The target was a bacterial DNA binding HTH domain-containing protein.

Target sequence: MQLRDQLERLIEDLVARGVRYEEALGEFEKRFIAHVLTRAGGNLGKAAELLGMHRNTLSRKIAEHRLRRP

Starting binder sequence: GGGSSSDFVRKFREFLAAVGRLVDEAFDEYERRRRELGEDDEEAFEALKKTIQALTKELKADFKALYEAAKRDPEALRAFLAA

A model of the two together, with the target as the first chain:
């Protein structure tokens, strides 16, 4: 996958900086959810379905990450 | 001057942009099928769903594997990535 090379460089930097795995993964998840939600037109049900999670789970993650709705 | 912090933020944003392009490609194809085929195409939506979920699953798995390898042995990580 084309992304593997970019991920490799990113991971090297994360480890060198002492960024914890949970922090790095959380930021990635936040951005990925925001992107999918935006492309789904802010439709929480549609975004949850695309992400493979229950609507209540997505709603909780949105609040946890303080994401803006489109 | 631009310190290593701004290099890290830039690399992180570049990675997210690359992931975002894959997401956009999947949505663009789905939207193209809807426009050209004239309705909610349940098959097209299922394809979009499978693509988004596969991206999530594979990227999370790769992220975890690479992070744990880098943490244990940076030399082993470099060898693994070269293969």
């Amino acid at each position: 996958m084309q992304l593997r090379d970019q991920l490799e460089r990113l991971i090297e930097d994360l480890v060198a900086r002492g960024v914890r795995y949970e922090e790095a993964l959380g930021e990635f998840e936040k951005r990925f959810i925001a992107h999918v939600l935006t492309r789904a037109g802010g439709n929480l049900g549609k975004a949850a379905e695309l992400l493979g999670m229950h609507r209540n789970t997505l709603s909780r993650k949105i609040a946890e990450h303080r994401l803006r709705r489109p | 001057g631009g310190g290593s912090s701004s290099d890290f933020v830039r690399k992180f944003r570049e990675f997210l942009a690359a992931v975002g392009r894959l997401v956009d490609e999947a949505f663009d194809e789905y939207e193209r099928r809807r426009r050209e085929l004239g309705e909610d195409d349940e098959e097209a939506f299922e394809a979009l769903k499978k693509t988004i979920q596969a991206l999530t699953k594979e990227l999370k798995a790769d992220f975890k594997a690479l992070y744990e390898a880098a943490k244990r042995d940076p030399e082993a990580l470099r060898a693994f990535l070269a293969a």

All structures and binding outcomes described here came from computational prediction, and none was measured in an experiment.

The first mutant carried Ala18→Gln in the binder's first helix, where alanine had only grazed target Leu3 and Gln6. Its predicted association was on par with that of the parent sequence, the best design at any given stage. Glutamine rested against both residues, but the added contact apparently counted for little, and it was not kept.

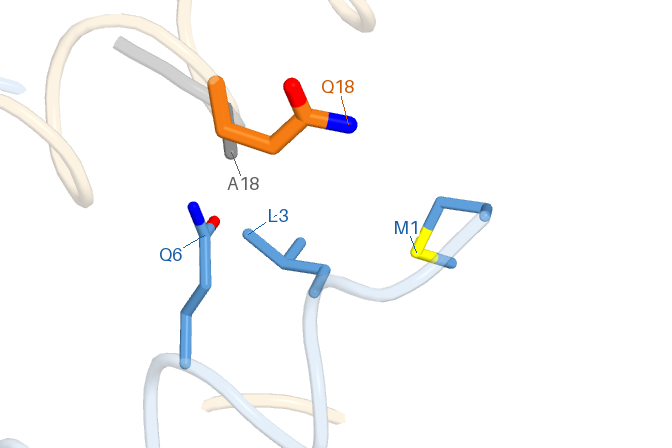
Ala18→Gln beside target Met1, Leu3 and Gln6, with the old side chain in gray, the new one in orange and target residues in blue. The close-ups each come from a single predicted structure, whose polar contacts are dashed; some don't hold up in repeat predictions, and the text doesn't count them.

Glu31→Asp shortened a first-helix side chain that formed a salt bridge with target Arg39. With aspartate in the sequence, predicted affinity was unchanged. The salt bridge survived, suggesting that either acid could reach the arginine. The parent sequence retained glutamate.

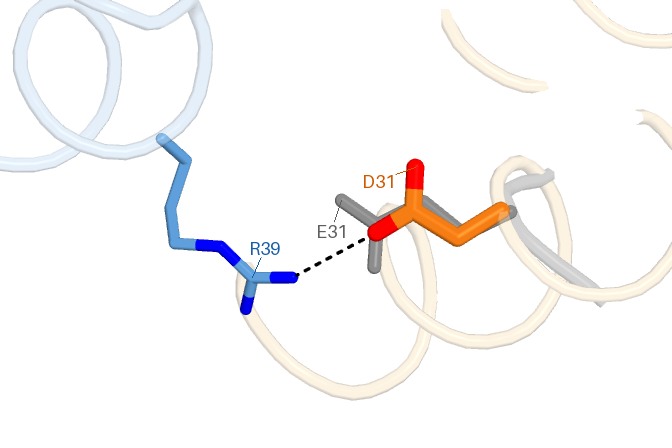
Glu31→Asp with target Arg39.

Phe45→Lys, in the binder's second helix, replaced a ring lying against target Glu49 and Leu50. The prediction was parity, and the substitution was set aside. Lysine only brushed Glu49, the binder shifted, and its Leu66 and Tyr67 lost contact with target Leu7 and Ile11, respectively. The contacts did not explain why these losses were tolerated.

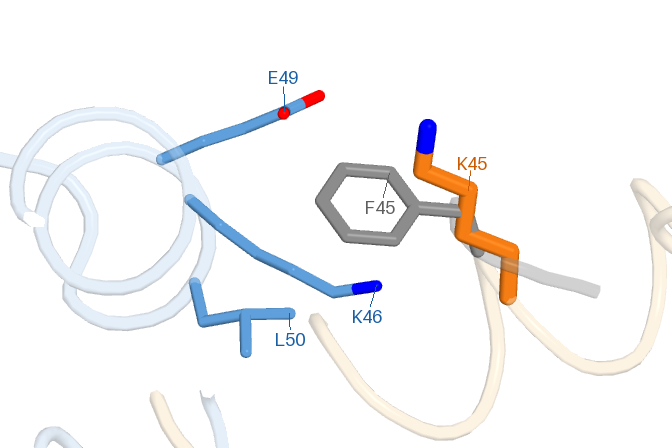
Phe45→Lys with target Lys46, Glu49 and Leu50.

Phe27→Lys removed a first-helix ring that sat against target Arg39 and Leu50. In silico, it lowered affinity sharply and was discarded. No reliable bound arrangement emerged. A flexible, positive side chain was probably a poor substitute for a broad ring between an arginine and a leucine.

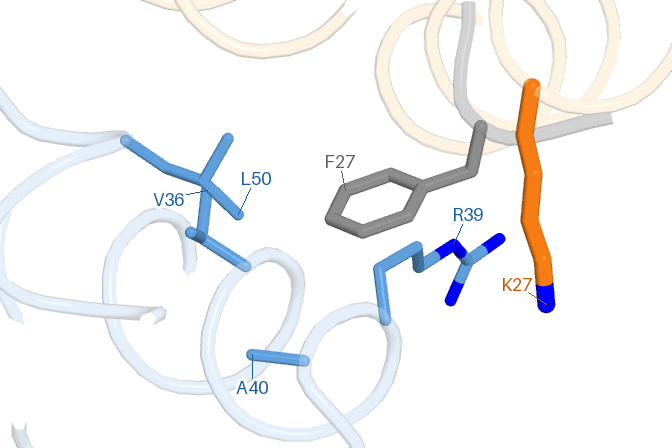
Phe27→Lys with target Val36, Arg39, Ala40 and Leu50.

The next mutant combined Phe27→Leu with Leu66→Phe, the latter at a second-helix position touching target Leu7 and Ile11. The pair greatly weakened predicted binding and was dropped. Phe66 kept both contacts, whereas Leu27 held target Arg39 but lost Leu50. The binder also moved, bringing its Arg13 near the like-charged target Arg31. Losing the ring at 27 was a plausible cause, though the two substitutions could not be separated.

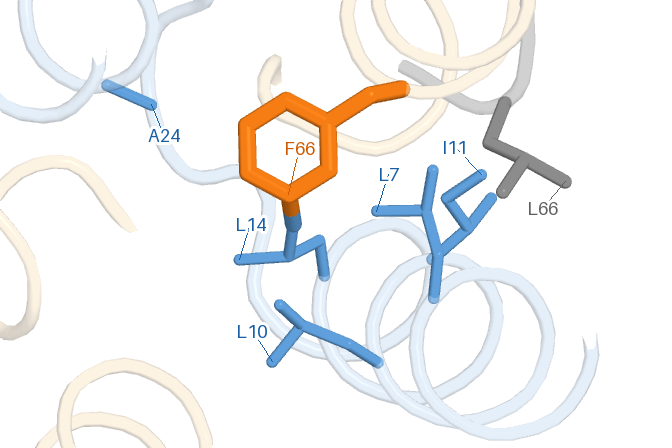
Leu66→Phe with target Leu7, Leu10, Ile11, Leu14 and Ala24, the old binder overlaid on the new pose.

Leu48→Ile altered a second-helix residue that leaned on target Leu50. For this mutant, predicted association was disfavored relative to the parent sequence, so leucine stayed. Isoleucine hardly reached Leu50. Despite some new contacts elsewhere, binder Glu31 lost its salt bridge to target Arg39 and binder Ile52 left target Phe32. Shape seemed to matter here beyond hydrophobicity alone.

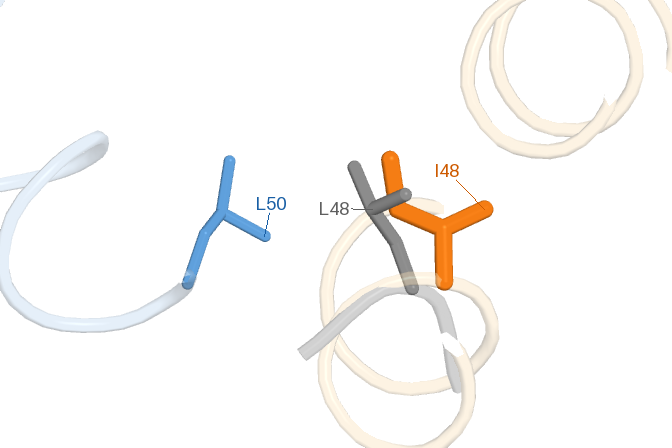
Leu48→Ile with target Leu50.

Phe27→Asp put an acid in place of the ring that contacted target Arg39 and Leu50. With it present, predicted affinity was far lower, and it was rejected. The binder found no dependable placement. Although aspartate could in principle pair with arginine, the failure of both charges suggested that this position needed a large nonpolar surface.

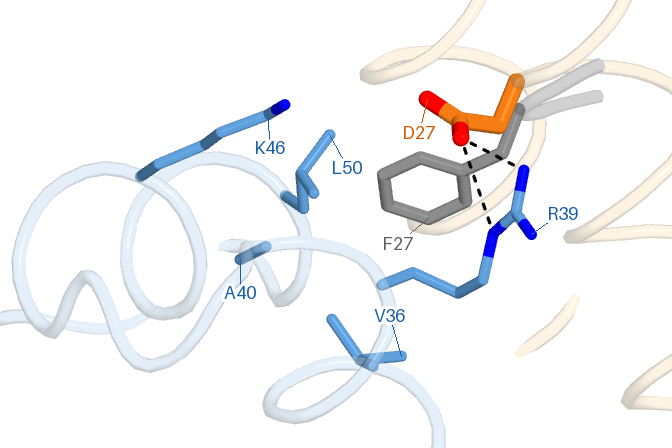
Phe27→Asp with target Val36, Arg39, Ala40, Lys46 and Leu50.

Glu14→Met changed a first-helix residue in marginal contact with target Gln6. The mutant came out at predicted parity and was not adopted. Methionine was just as peripheral, which probably made its chemistry unimportant. A new contact between binder Leu81 and target Glu12 brought no evident benefit.

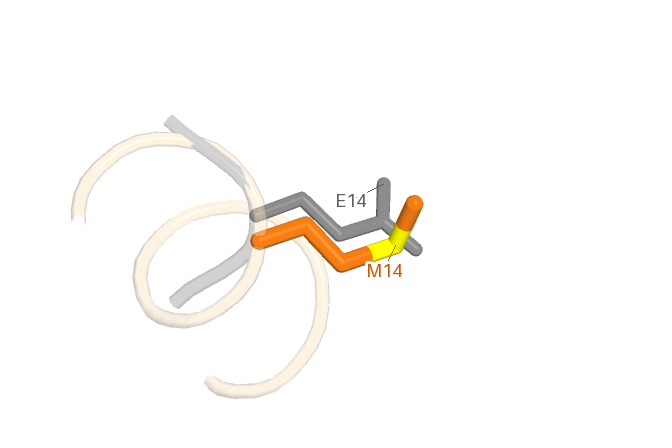
Glu14→Met, with no target residue close enough to be drawn.

Ser5→Gly, near the start of the first helix, removed a side chain that skimmed target Arg17. In silico, it did not appreciably alter affinity, and serine remained. Glycine kept the same faint contact, suggesting that the hydroxyl had contributed little.

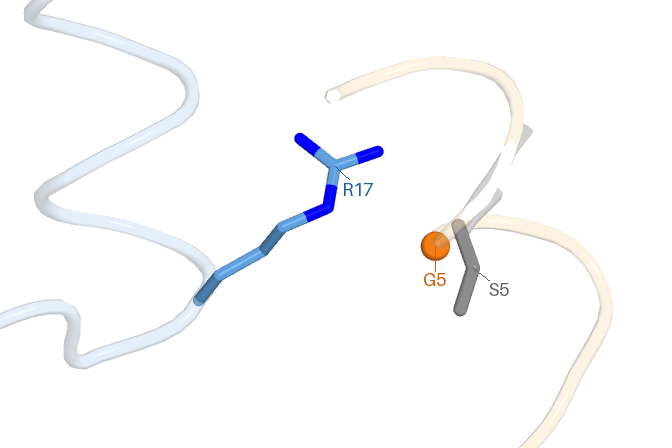
Ser5→Gly with target Arg17.

Leu48→Pro again replaced the binder leucine resting on target Leu50. It weakened predicted binding and was discarded. Proline made only slight contact with Leu50. Some contacts formed elsewhere, but binder Lys49 lost target Leu50, and binder Val23 and Ile52 lost target Phe32. Proline may have strained the helix, although the shortcoming it shared with isoleucine was poor reach to Leu50.

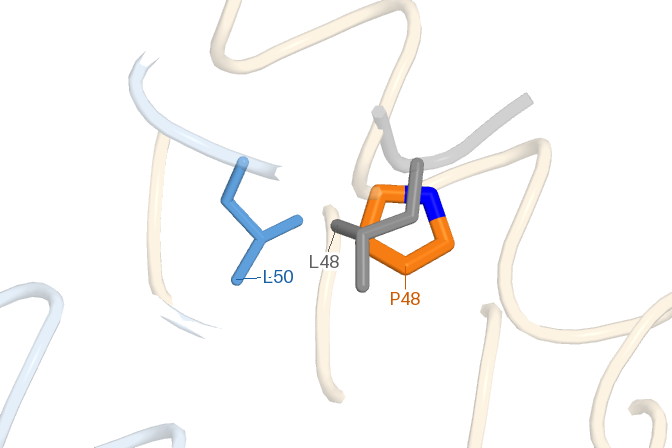
Leu48→Pro with target Leu50.

Gly20→Phe added a side chain in the first helix where glycine had scarcely met target His35. The mutant's predicted association was favored, and it became the parent sequence. The ring settled against target Arg31, Phe32 and His35. It probably covered a previously unused surface, where two aromatic residues and an arginine offered suitable partners for a flat ring.

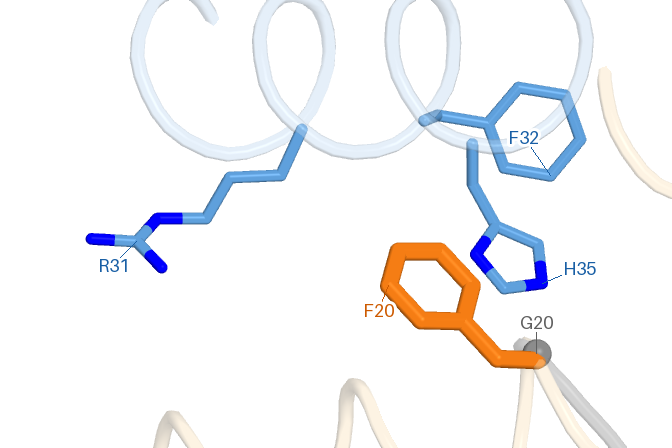
Gly20→Phe with target Arg31, Phe32 and His35.

Phe8→Ala trimmed a first-helix ring that contacted target Leu10, Leu14 and Arg17. Once alanine was in place, predicted affinity was higher, and the substitution was carried forward. Ala8 touched only Arg17. In the second helix, binder Asp62, Phe63 and Tyr67 gained contacts with target Leu7, Phe28 and Ala24, respectively, while Phe63 lost its contact and Tyr67 its backbone hydrogen bond with target Tyr21. Removing bulk may have let that helix seat differently, but the contacts did not clearly explain the gain.

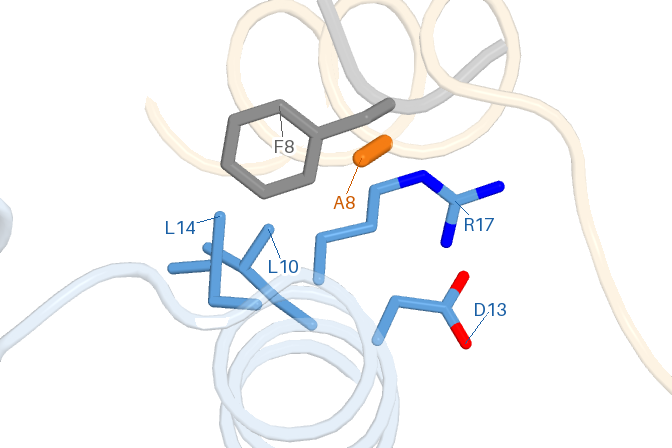
Phe8→Ala with target Leu10, Asp13, Leu14 and Arg17.

Tyr67→Trp enlarged a second-helix residue that touched target Ile11, Val15, Arg20, Tyr21 and Ala24 and hydrogen-bonded to the backbone of target Val19. The predicted result was parity, leaving tyrosine in place. Tryptophan added contacts with target Leu14 and Val19 but lacked the hydrogen bond, and binder Gln53 lost its hold on target Leu50 and Leu51. Wider coverage may have offset these losses.

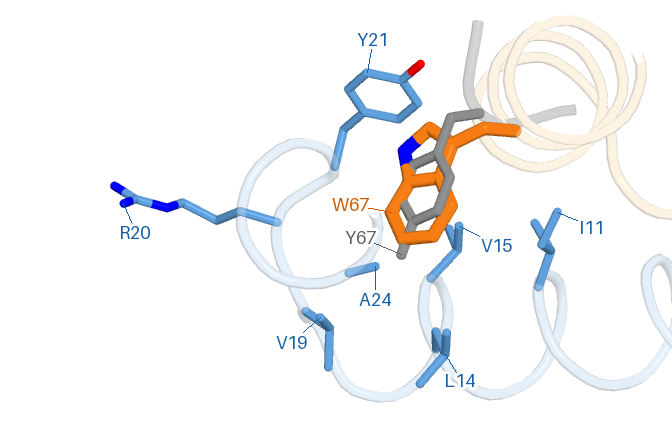
Tyr67→Trp with target Ile11, Leu14, Val15, Val19, Arg20, Tyr21 and Ala24.

Ile52→Leu and Tyr67→Phe came together in the second helix. Isoleucine had touched target Phe32 and Leu50, and tyrosine had bonded to the target's Val19 backbone. In silico, the pair lowered affinity and was dropped. Leu52 kept only Leu50, while Phe67 gained target Leu14 but had no hydroxyl for the bond. Either loss could have mattered, though the tryptophan mutant had shown that the bond was not indispensable.

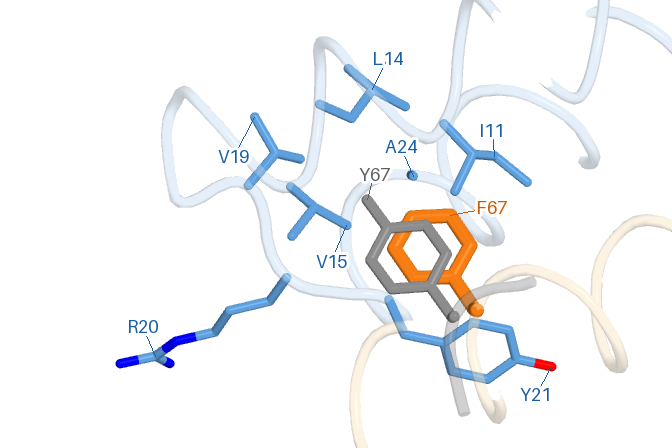
Tyr67→Phe with target Ile11, Leu14, Val15, Val19, Arg20, Tyr21 and Ala24.

Thr56→Asn, in the second helix, was paired with Leu77→Arg, in the third. The old residues had made only glancing contact with target Phe32 and Val15, respectively. The pair strengthened predicted binding, and both entered the parent sequence. Asn56 lay against Phe32, while Arg77 had no consistent target partner. Binder Glu14 also gained a backbone hydrogen bond with target Gln6, although some contacts elsewhere lapsed. Closer contact with Phe32 was a possible reason, but neither substitution was tested alone.

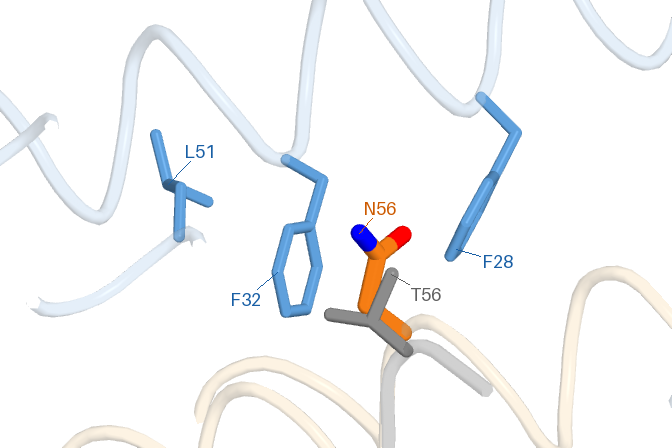
Thr56→Asn with target Phe28, Phe32 and Leu51.

Phe45→Leu and Lys60→Met both fell in the second helix. Phenylalanine had contacted target Lys46, Glu49 and Leu50, while lysine had lain along target Leu25 and Phe28 and formed a salt bridge with Glu29. Predicted association was disfavored, and neither was kept. Leu45 merely grazed Glu49 and Leu50, and Met60 retained only Leu25. Because Phe45→Lys had been tolerated, suspicion fell more on the loss of Lys60 and its salt bridge, though this was not isolated.

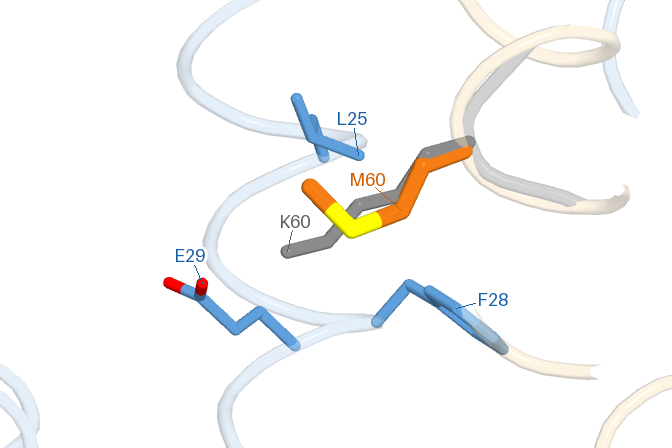
Lys60→Met with target Leu25, Phe28 and Glu29.

Leu66→Asn made a polar residue of a binder leucine touching target Leu7, Glu8 and Ile11. With asparagine there, predicted affinity was essentially unchanged, and leucine stayed. Asn66 kept Glu8 and Ile11 but lost Leu7, and binder Asp62 stopped resting against target Arg4. The position seemed not to require a hydrophobic side chain, perhaps because it bordered charged as well as nonpolar surface.

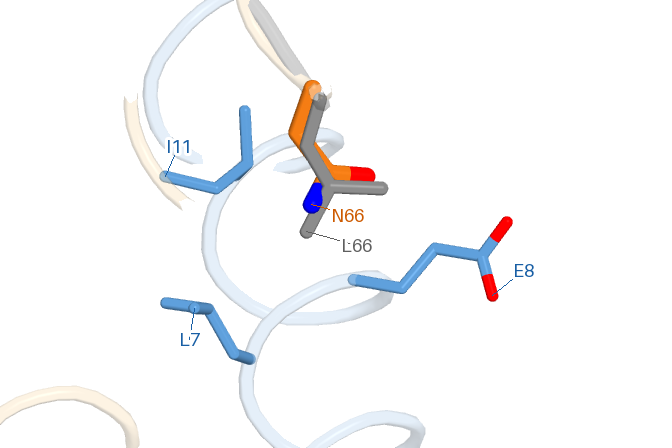
Leu66→Asn with target Leu7, Glu8 and Ile11.

Leu22→Phe, in the first helix, accompanied Lys49→Tyr, in the second. Leucine had been just within reach of target Leu3, while lysine had contacted target Glu49 and Leu50 and formed a salt bridge with the glutamate. The prediction was an affinity loss, and the mutant was discarded. Phe22 engaged Leu3 more fully, and Tyr49 kept both neighbors without the salt bridge. Binder Gln53, Leu59 and Lys60 lost contacts with target Gly52, Leu3 and Leu25, respectively. Either the missing charge pair or crowding near Leu3 could have been responsible.

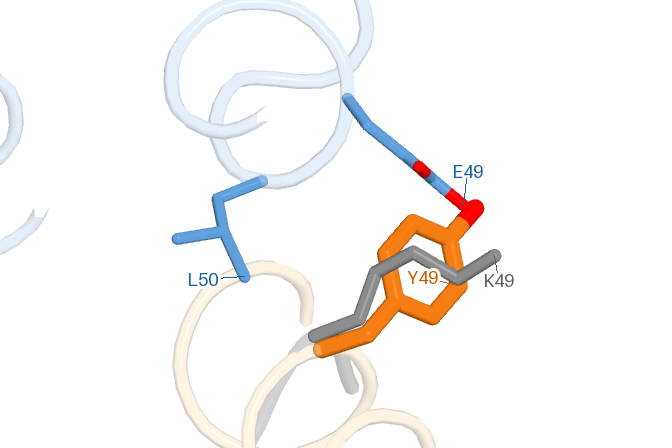
Lys49→Tyr with target Glu49 and Leu50.

Phe27→Tyr added a hydroxyl to the binder ring lying against target Arg39 and Leu50. In silico, affinity stayed about the same, so phenylalanine was retained. Tyrosine preserved both contacts and hydrogen-bonded to the Arg39 backbone, without evident gain. Set beside the lysine, aspartate and leucine mutants, this pointed to the aromatic ring as the important feature.

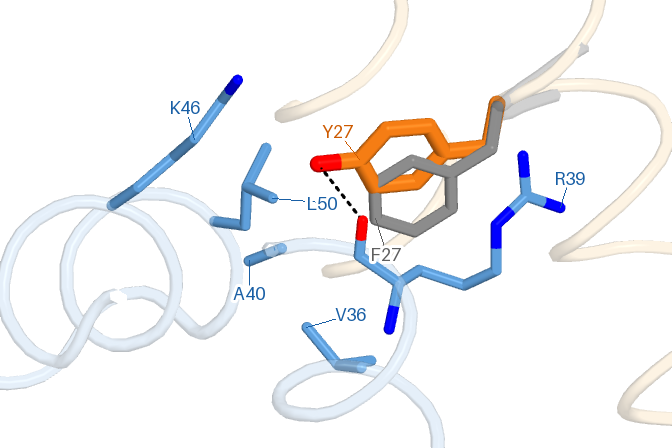
Phe27→Tyr with target Val36, Arg39, Ala40, Lys46 and Leu50.

The best design therefore carried Phe8→Ala, Gly20→Phe, Thr56→Asn and Leu77→Arg. Its predicted binding was far better than that of the starting binder, and its interface was modelled with confidence.

Final binder sequence: GGGSSSDAVRKFREFLAAVFRLVDEAFDEYERRRRELGEDDEEAFEALKKTIQALNKELKADFKALYEAAKRDPEARRAFLAA

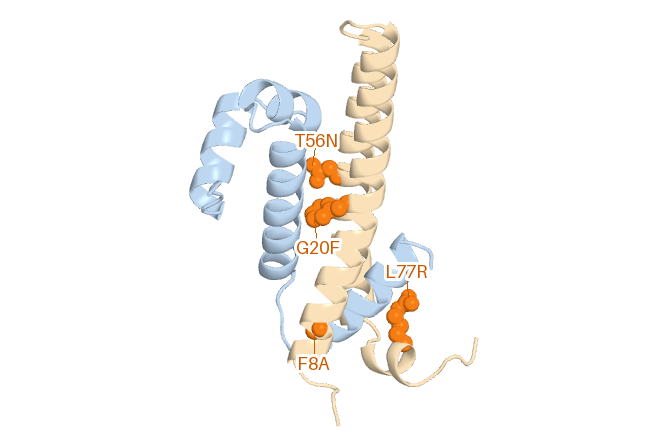
The whole final complex, with the target in pale blue, the binder in pale orange and the side chains that differ from the start as orange spheres.

Overall, the predictions favored an aromatic residue at binder position 27 against target Arg39 and Leu50, phenylalanine at 20 against target Arg31, Phe32 and His35, and leucine at 48 to reach target Leu50. Alanine was preferred to phenylalanine at 8, and either tyrosine or tryptophan suited position 67 beside target Ile11, Val15 and Tyr21. Asn56 and Arg77 were supported only as a pair.

Binder Phe12, Phe15, Val19, Val23, Leu59 and Phe63 covered much of the target's hydrophobic face, including Leu3, Leu7, Leu10, Phe28 and Phe32, but were never varied. Around that face, the modelled interface paired opposite charges: binder acids at 24, 28 and 31 met target Arg39, and binder Lys49 and Lys60 met target Glu49 and Glu29. Both lysines, along with Ile52, appeared worth keeping, although that evidence came from double mutants. Binder positions 5, 14, 18, 45 and 66 each tolerated a substitution without gain. The predictions argued most strongly against a charged residue at 27, and also against isoleucine or proline at 48.